Student: What surface does this nanobody cover on Escherichia coli N-glycosidase YbiA?

The target sequence is: MPVRAQRIQHVMQDTIINFYSTSDDYGDFSNFAAWPIKVDGKTWPTSEHYFQAQKFLDEKYREEIRRVSSPMVAARMGRDRSKPLRKNWESVKEQVMRKALRAKFEQHAELRALLLATAPAKLVEHTENDAYWGDGGHGKGKNRLGYLLMELREQLAIEK

The starting binder is: EVQLVESGGGVVQPGGSLRLSCAASGFAFSKAHMYWYRQAAGIERELIASILKKGSAIYVDSVKGRFTISRDNSENTMYLQMNSLRAEDTGLYYCAALEKSEATYTIERYWGQGTLVTVSS

Folding the sequences together gives this model.
């Protein structure tokens, strides 16, 4: 059955892009990649800075997060339990991420072109550090960042 | 100091071909993604082609199938082969590079001065 062999190879080999390090070809999909975004009248050094700042209603703390250079420091500040989180954070966090990703990929033509070129591959944030946004390192995480990137990819392709 | 020098622009008839070169120095060329942009009179620069550090090429729809981007890491040079040229391809063509710093979490764009391509009868 020659048709069976052709279809099996295309499905298994052509469908997954893992992104991990900012140093590889698809590392720019990481929220830690240094692509500044303009959102809500301010420039944010990375999408990670924006995302972490939105956890808090305190404008002074948001500004502190925006002003650090390292996205790793911004992420640590977003985990600071001495600061009150907005109470609906878990219900809005994916929409916050959608807004950040939309800004990032609309505002940087290089990233928009890169994202569009990945179709129809599955995008996976491959990291041991996060099983909600990423795959947890062993592939069983929810990969919500990868799915939101694929959703945005479809939206941007239609709008061309 | 980073330098990008484009060459190969000129005047060509519709349907003709040109090959652009971008000679690069002052950074680790083999570790950089490289880009071609063009700017027509009165509009902003637009990205037209990308070549990733591992050699994958990405094109915008308006040039796909007509333009080919390539790189030669041994010569620190990126190329753009332009075939089936049209009047709307007229413009100033810039090469660009992005330098990333993992130590400071910054990206810096470098631009060449551009090479002019004119497509006219």
């Amino acid at each position: 059955m020659p048709v069976r062999a052709q279809r099996i190879q295309h499905v298994m080999q052509d469908t997954i892009i893992n992104f991990y390090s900012t140093s590889d070809d698809y590392g720019d999909f990481s929220n830690f990649a240094a692509w500044p975004i303009k959102v809500d009248g301010k420039t944010w050094p990375t999408s990670e800075h924006y995302f972490q700042a939105q956890k808090f209603l305190d404008e002074k703390y948001r500004e502190e997060i925006r002003r650090v250079s390292s996205p790793m420091v911004a992420a640590r500040m977003g985990r600071d339990r001495s600061k009150p989180l907005r109470k609906n954070w878990e219900s809005v966090k994916e929409q916050v991420m959608r807004k950040a990703l939309r800004a990032k990929f609309e505002q940087h033509a290089e990233l928009r072109a890169l994202l569009l070129a990945t179709a129809p591959a599955k995008l996976v944030e491959h990291t041991e550090n996060d099983a909600y946004w990423g795959d947890g390192g062993h592939g069983k995480g929810k990969n919500r960042l990868g799915y939101l990137l694929m959703e945005l990819r479809e939206q941007l392709a239609i709008e061309k | 100091e980073v330098q990008l020098v484009e060459s190969g622009g000129g005047v060509v008839q519709p349907g003709g071909s040109l090959r652009l070169s971008c000679a690069a120095s002052g950074f680790a060329f083999s570790k950089a993604h490289m880009y071609w942009y063009r700017q027509a009179a009165g509009i902003e620069r637009e990205l037209i082609a990308s070549i990733l550090k591992k050699g994958s090429a990405i094109y915008v729809d308006s040039v796909k199938g007509r333009f080919t981007i390539s790189r030669d890491n041994s010569e620190n040079t990126m190329y753009l082969q332009m075939n089936s040229l049209r009047a709307e391809d007229t413009g100033l063509y810039y090469c660009a590079a992005l330098e990333k710093s993992e130590a400071t979490y910054t990206i810096e764009r470098y631009w060449g001065q551009g090479t002019l391509v004119t497509v006219s009868s």

Tutor: It covers an acidic stretch around target Asp25 and Asp28, a nonpolar patch at Trp35, the region around Pro71, and a helix bearing Glu110 and Leu114. Numbering is sequential along each chain, without an antibody scheme. All structures and binding effects here are computed, and none is measured. Each round alters the parent, meaning the best design so far.

Student: What happens on changing lysine 54 to leucine, in CDR2?

Tutor: The replacement is predicted to be neutral, so the parent stays. Lysine rests against target Asp25. Leucine keeps that contact, reaches target Asp24 and hydrogen-bonds to Asp25 through its backbone, without an evident net gain.

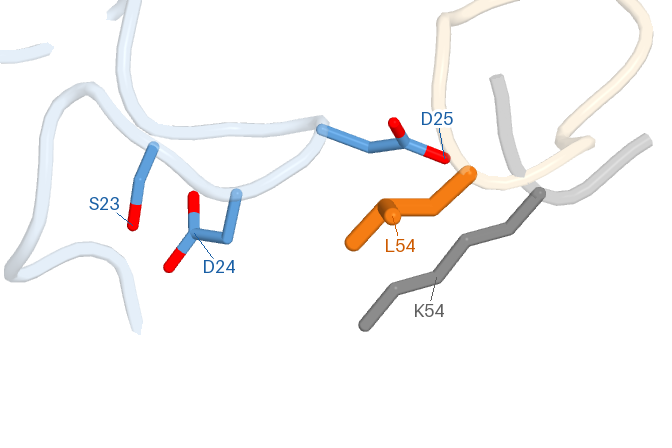
Lysine 54 to leucine, with the old side chain gray, the new one orange, and target Ser23, Asp24 and Asp25 blue. Throughout, dashed lines are the polar contacts of just the one model drawn; only those that persist from model to model count as bonds in the text.

Student: And isoleucine 107 to tryptophan, in CDR3?

Tutor: That gives a poorer predicted binder and is dropped. Tryptophan keeps isoleucine's contacts with target Ala34 and Trp35, adding Pro36 and a hydrogen bond to the Ala34 backbone. However, binder Arg109 loses its hydrogen bond to target His108, so the bulky ring may disturb its neighbours.

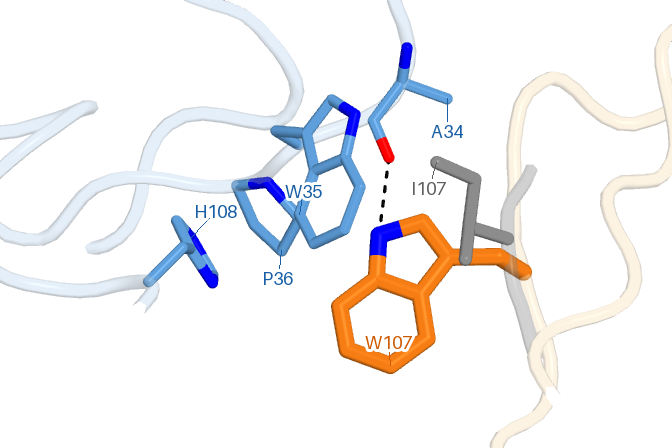
Isoleucine 107 to tryptophan, with target Ala34, Trp35, Pro36 and His108.

Student: What about leucine 52 to lysine, in CDR2?

Tutor: It is predicted to be deleterious, and leucine stays. Lysine trades packing against target Asp25 and Leu114 for a salt bridge to Asp28, while binder Lys53 lets go of target Ser23 and Asp24. The charge pair apparently cannot repay those losses.

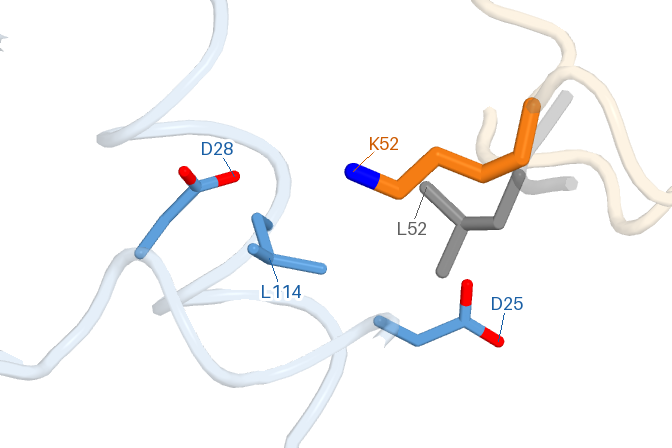
Leucine 52 to lysine, with target Asp25, Asp28 and Leu114.

Student: How does isoleucine 107 to leucine fare?

Tutor: It is predicted to be slightly beneficial, and this design becomes the parent. The side chain stays on target Trp35 but exchanges Ala34 for Pro36. Moving the branch point without adding bulk may suit this nonpolar patch.

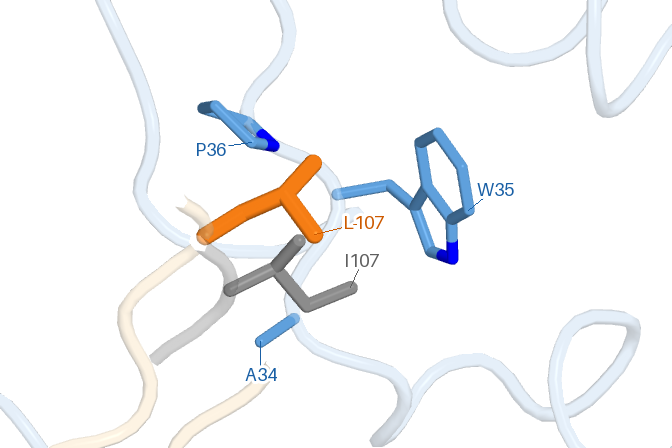
Isoleucine 107 to leucine, with target Ala34, Trp35 and Pro36.

Student: What of alanine 28 to threonine in CDR1, together with leucine 98 to isoleucine in CDR3?

Tutor: The pair is predicted to be neutral and is not kept. Binder position 28 has no lasting contact in either form, and both residues at 98 lie against target Trp35 and Glu110. Binder Glu102 loses its hydrogen bond to target Thr22.

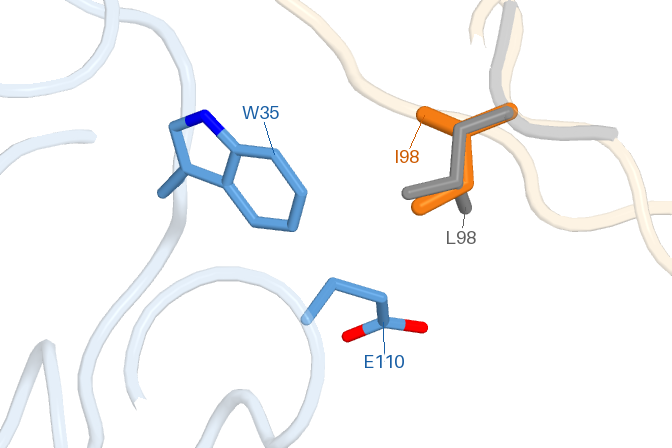
Leucine 98 to isoleucine, with target Trp35 and Glu110.

Student: And histidine 33 to lysine, in CDR1?

Tutor: Predicted binding is about level, so the parent stands. Histidine only grazes target Asp25 and Asp28, whereas lysine hydrogen-bonds to the Asp25 backbone and forms a salt bridge with Asp28. Binder Lys100 loses its own bridge to that aspartate, which may cancel the gain.

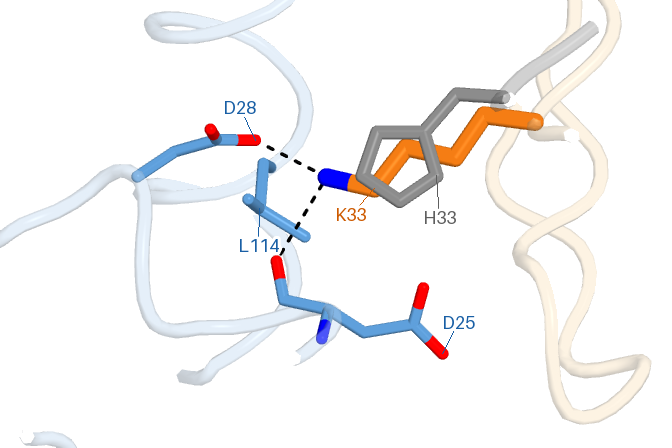
Histidine 33 to lysine, with target Asp25, Asp28 and Leu114.

Student: What does leucine 107 to methionine do?

Tutor: It is predicted to be neutral, and leucine remains. The flexible methionine holds target Trp35 but leaves Pro36. Elsewhere, binder Ser56 gains a hydrogen bond to target Asp25, perhaps offsetting lost polar links to target Thr22, His108 and Lys160.

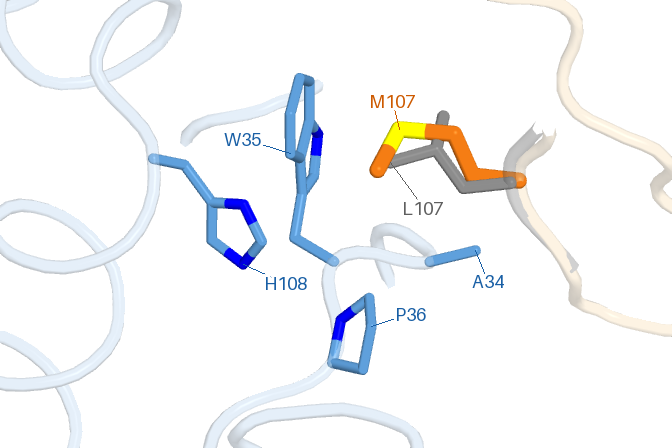
Leucine 107 to methionine, with target Ala34, Trp35, Pro36 and His108.

Student: How about tyrosine 105 to asparagine, in CDR3?

Tutor: The prediction is neutral, leaving the parent unchanged. Tyrosine lies across target Ser69, Ser70 and Pro71. The smaller asparagine instead hydrogen-bonds to the Ser69 backbone, seemingly an even trade.

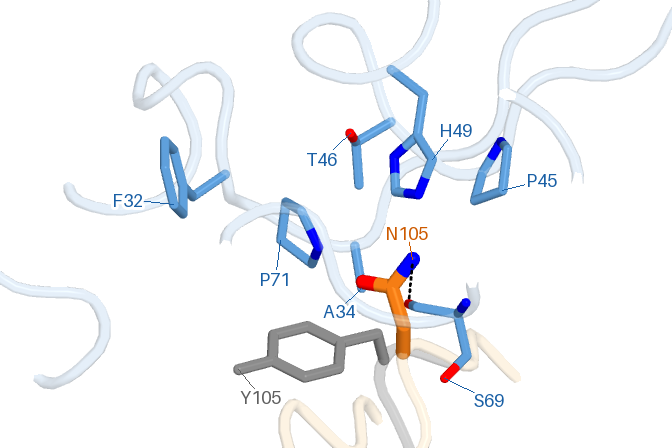
Tyrosine 105 to asparagine, with target residues including Ala34, Ser69 and Pro71.

Student: And tyrosine 105 to glutamate?

Tutor: This too is predicted to be neutral and is set aside. Glutamate covers target Ser69, Ser70 and Pro71 as tyrosine does, suggesting that this spot needs no aromatic ring and tolerates a negative charge.

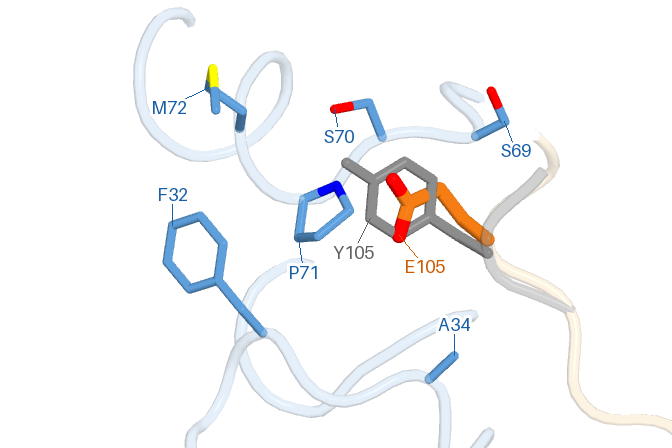
Tyrosine 105 to glutamate, with target residues including Ser69, Ser70 and Pro71.

Student: What if a round combines histidine 33 to lysine with tyrosine 105 to methionine?

Tutor: The result is a better predicted binder and the new parent. Binder Lys33 again engages target Asp25 and Asp28, but now binder Lys100 keeps its salt bridge and also bonds to the target Thr22 backbone. Methionine retains target Ser69 and Pro71 while swapping Ser70 for the nonpolar Ala34. Lys33 alone is neutral and Met105 has no solo test, so the credit belongs to the pair.

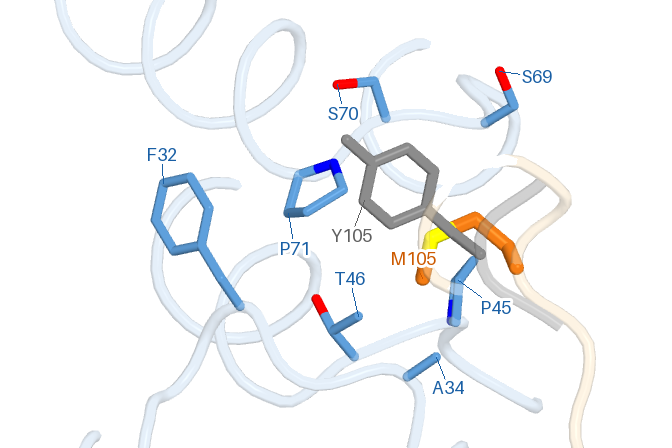
Tyrosine 105 to methionine, with target residues including Ala34, Ser69, Ser70 and Pro71.

Student: What about serine 56 to threonine in CDR2, with methionine 105 to tyrosine?

Tutor: Together they are predicted to be neutral, and neither is adopted. Threonine brushes target Tyr26, where serine has no stable contact. Tyrosine sits on target Ser70 and Pro71, leaving Ala34 and Ser69. Binder Lys100 loses its bridge to target Asp28, so that bridge alone seems not to explain the previous gain.

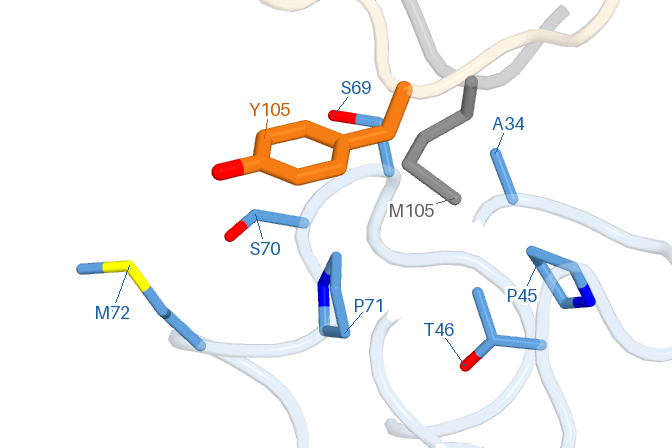
Methionine 105 to tyrosine, with target residues including Ala34, Ser70 and Pro71.

Student: And lysine 100 to asparagine, in CDR3?

Tutor: Predicted binding hardly moves, so lysine stays. Asparagine keeps the hydrogen bond to the target Thr22 backbone but gives up Asp28, Ala34 and Trp35. New hydrogen bonds from binder Glu102 to target Ser21 and Ser23 may compensate.

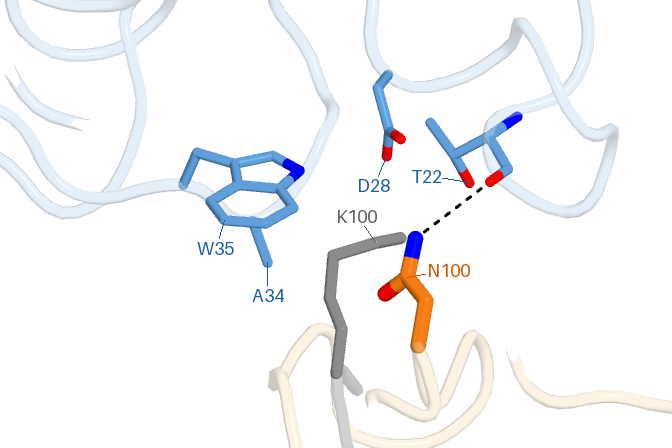
Lysine 100 to asparagine, with target Thr22, Asp28, Ala34 and Trp35.

Student: How does leucine 107 to tryptophan fare?

Tutor: It is predicted to be deleterious and is discarded. Tryptophan touches target Ala34 and Trp35 but not Pro36, while binder Lys33 loses target Asp25 and binder Leu98 loses target Glu110. As before, a large ring here appears to unsettle other parts of the interface.

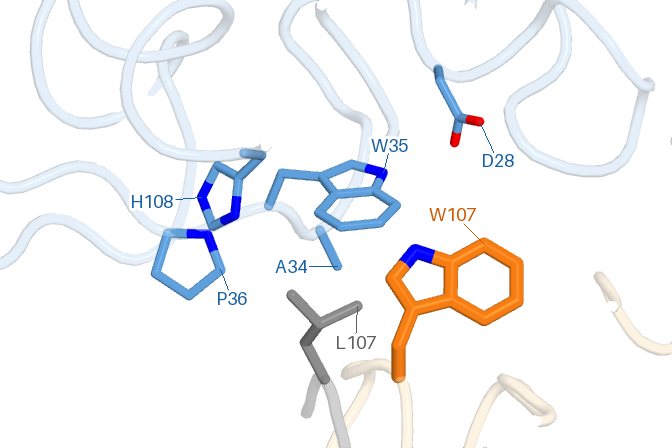
Leucine 107 to tryptophan, with target residues including Ala34, Trp35 and Pro36.

Student: What of methionine 105 to tyrosine plus arginine 109 to lysine, both in CDR3?

Tutor: The combination is predicted to be neutral, so the parent holds. Tyrosine exchanges target Ala34 for Ser70. Lysine preserves arginine's salt bridge to target Glu110, though not its hydrogen bond to His108.

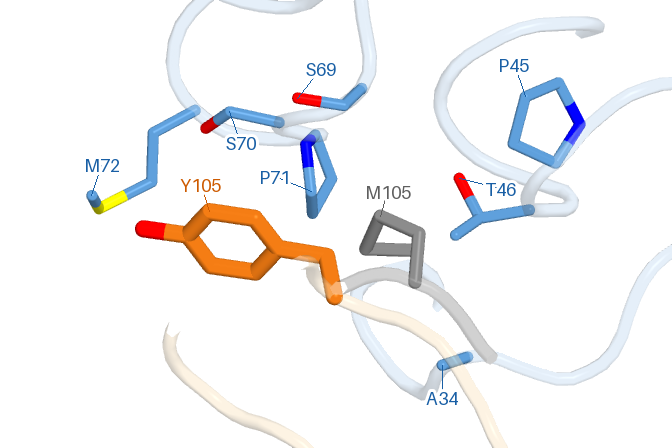
Methionine 105 to tyrosine, with target residues including Ala34, Ser69 and Ser70.

Student: And leucine 98 to isoleucine by itself?

Tutor: This is a slightly better predicted binder, and it becomes the parent. Both isomers touch target Trp35 and Glu110, so the contacts do not explain the gain. The earlier neutral round with this replacement differs in both its parent and its accompanying threonine.

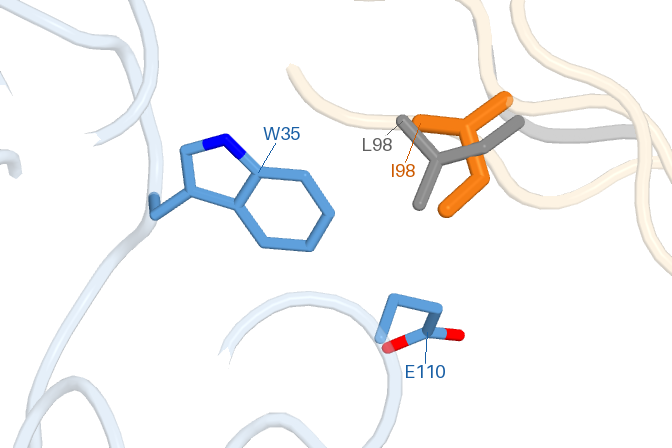
Leucine 98 to isoleucine, beside target Trp35 and Glu110.

Student: What about isoleucine 58 to valine in CDR2, with methionine 105 to tyrosine?

Tutor: They are predicted to be neutral and are not carried forward. The shorter valine still meets target Ala113, Leu114 and Ala117. Tyrosine leaves target Ala34 and Pro45 and reaches Met72, while binder Ile98 loses its packing against target Trp35 and Glu110.

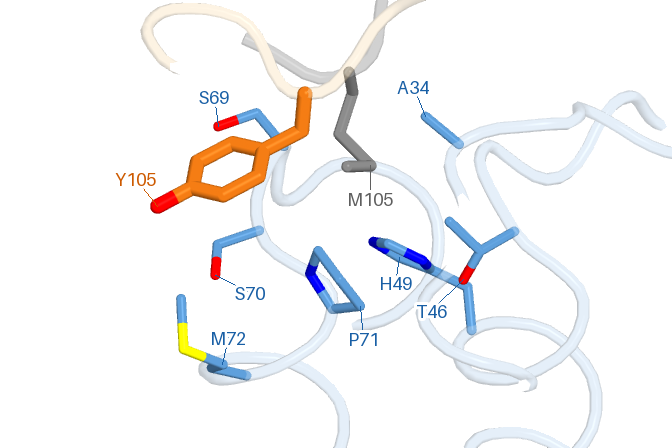
Methionine 105 to tyrosine, with target residues including Ala34, Pro71 and Met72.

Student: And arginine 109 to lysine by itself?

Tutor: It is predicted to be neutral, and arginine stays. The salt bridge to target Glu110 survives while the hydrogen bond to His108 goes, suggesting that a positive charge is enough here. Binder Asp61 also loses its bridge to target Lys160 without evident cost.

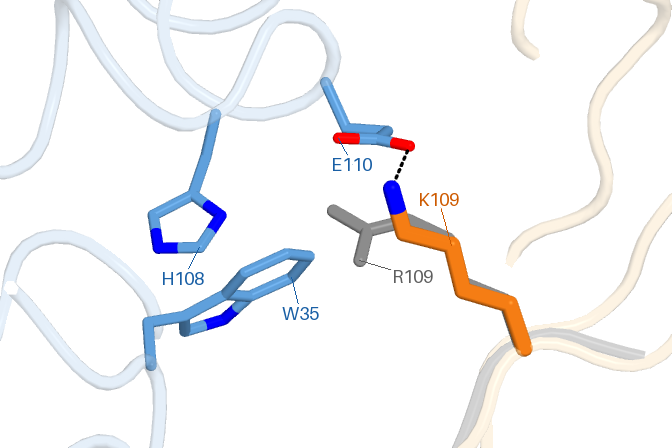
Arginine 109 to lysine, with target Trp35, His108 and Glu110.

Student: Which design is best overall?

Tutor: The one carrying histidine 33 to lysine, leucine 98 to isoleucine, tyrosine 105 to methionine and isoleucine 107 to leucine. It is a far better predicted binder than the start, and its interface is modelled with confidence.

Its sequence is: EVQLVESGGGVVQPGGSLRLSCAASGFAFSKAKMYWYRQAAGIERELIASILKKGSAIYVDSVKGRFTISRDNSENTMYLQMNSLRAEDTGLYYCAAIEKSEATMTLERYWGQGTLVTVSS

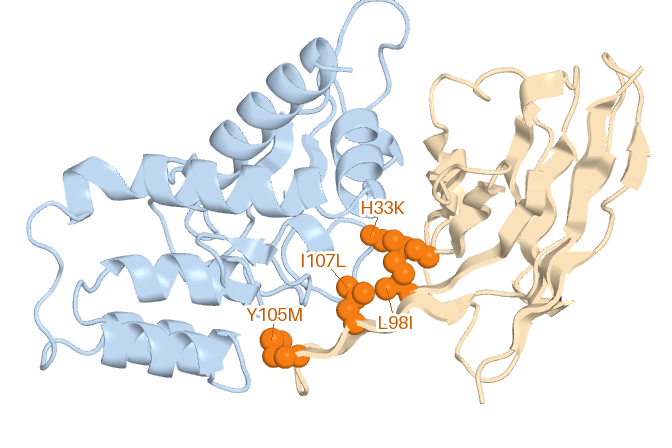
The whole final complex, with the target pale blue, the binder pale orange, and side chains that differ from the start as orange spheres.

Student: So what does this target want from a binder?

Tutor: The predictions favor positive side chains facing its acids: binder Lys33 and Lys100 at target Asp28, although asparagine is tolerated at 100, and arginine or lysine at binder 109 opposite target Glu110. Binder Tyr35 and Tyr37 also meet that glutamate, and binder Lys53 holds the target loop around Asp25, but these are never varied.

They also favor medium-sized aliphatic residues on the nonpolar patches: binder Ile98 and Leu107 against target Trp35, and binder Leu52 and Ile58 against target Leu114. Binder position 105 is permissive, with methionine favored in combination with Lys33. What the predictions advise against is tryptophan's bulk at 107, and giving up leucine's packing at 52 for a lysine, even one that gains a salt bridge.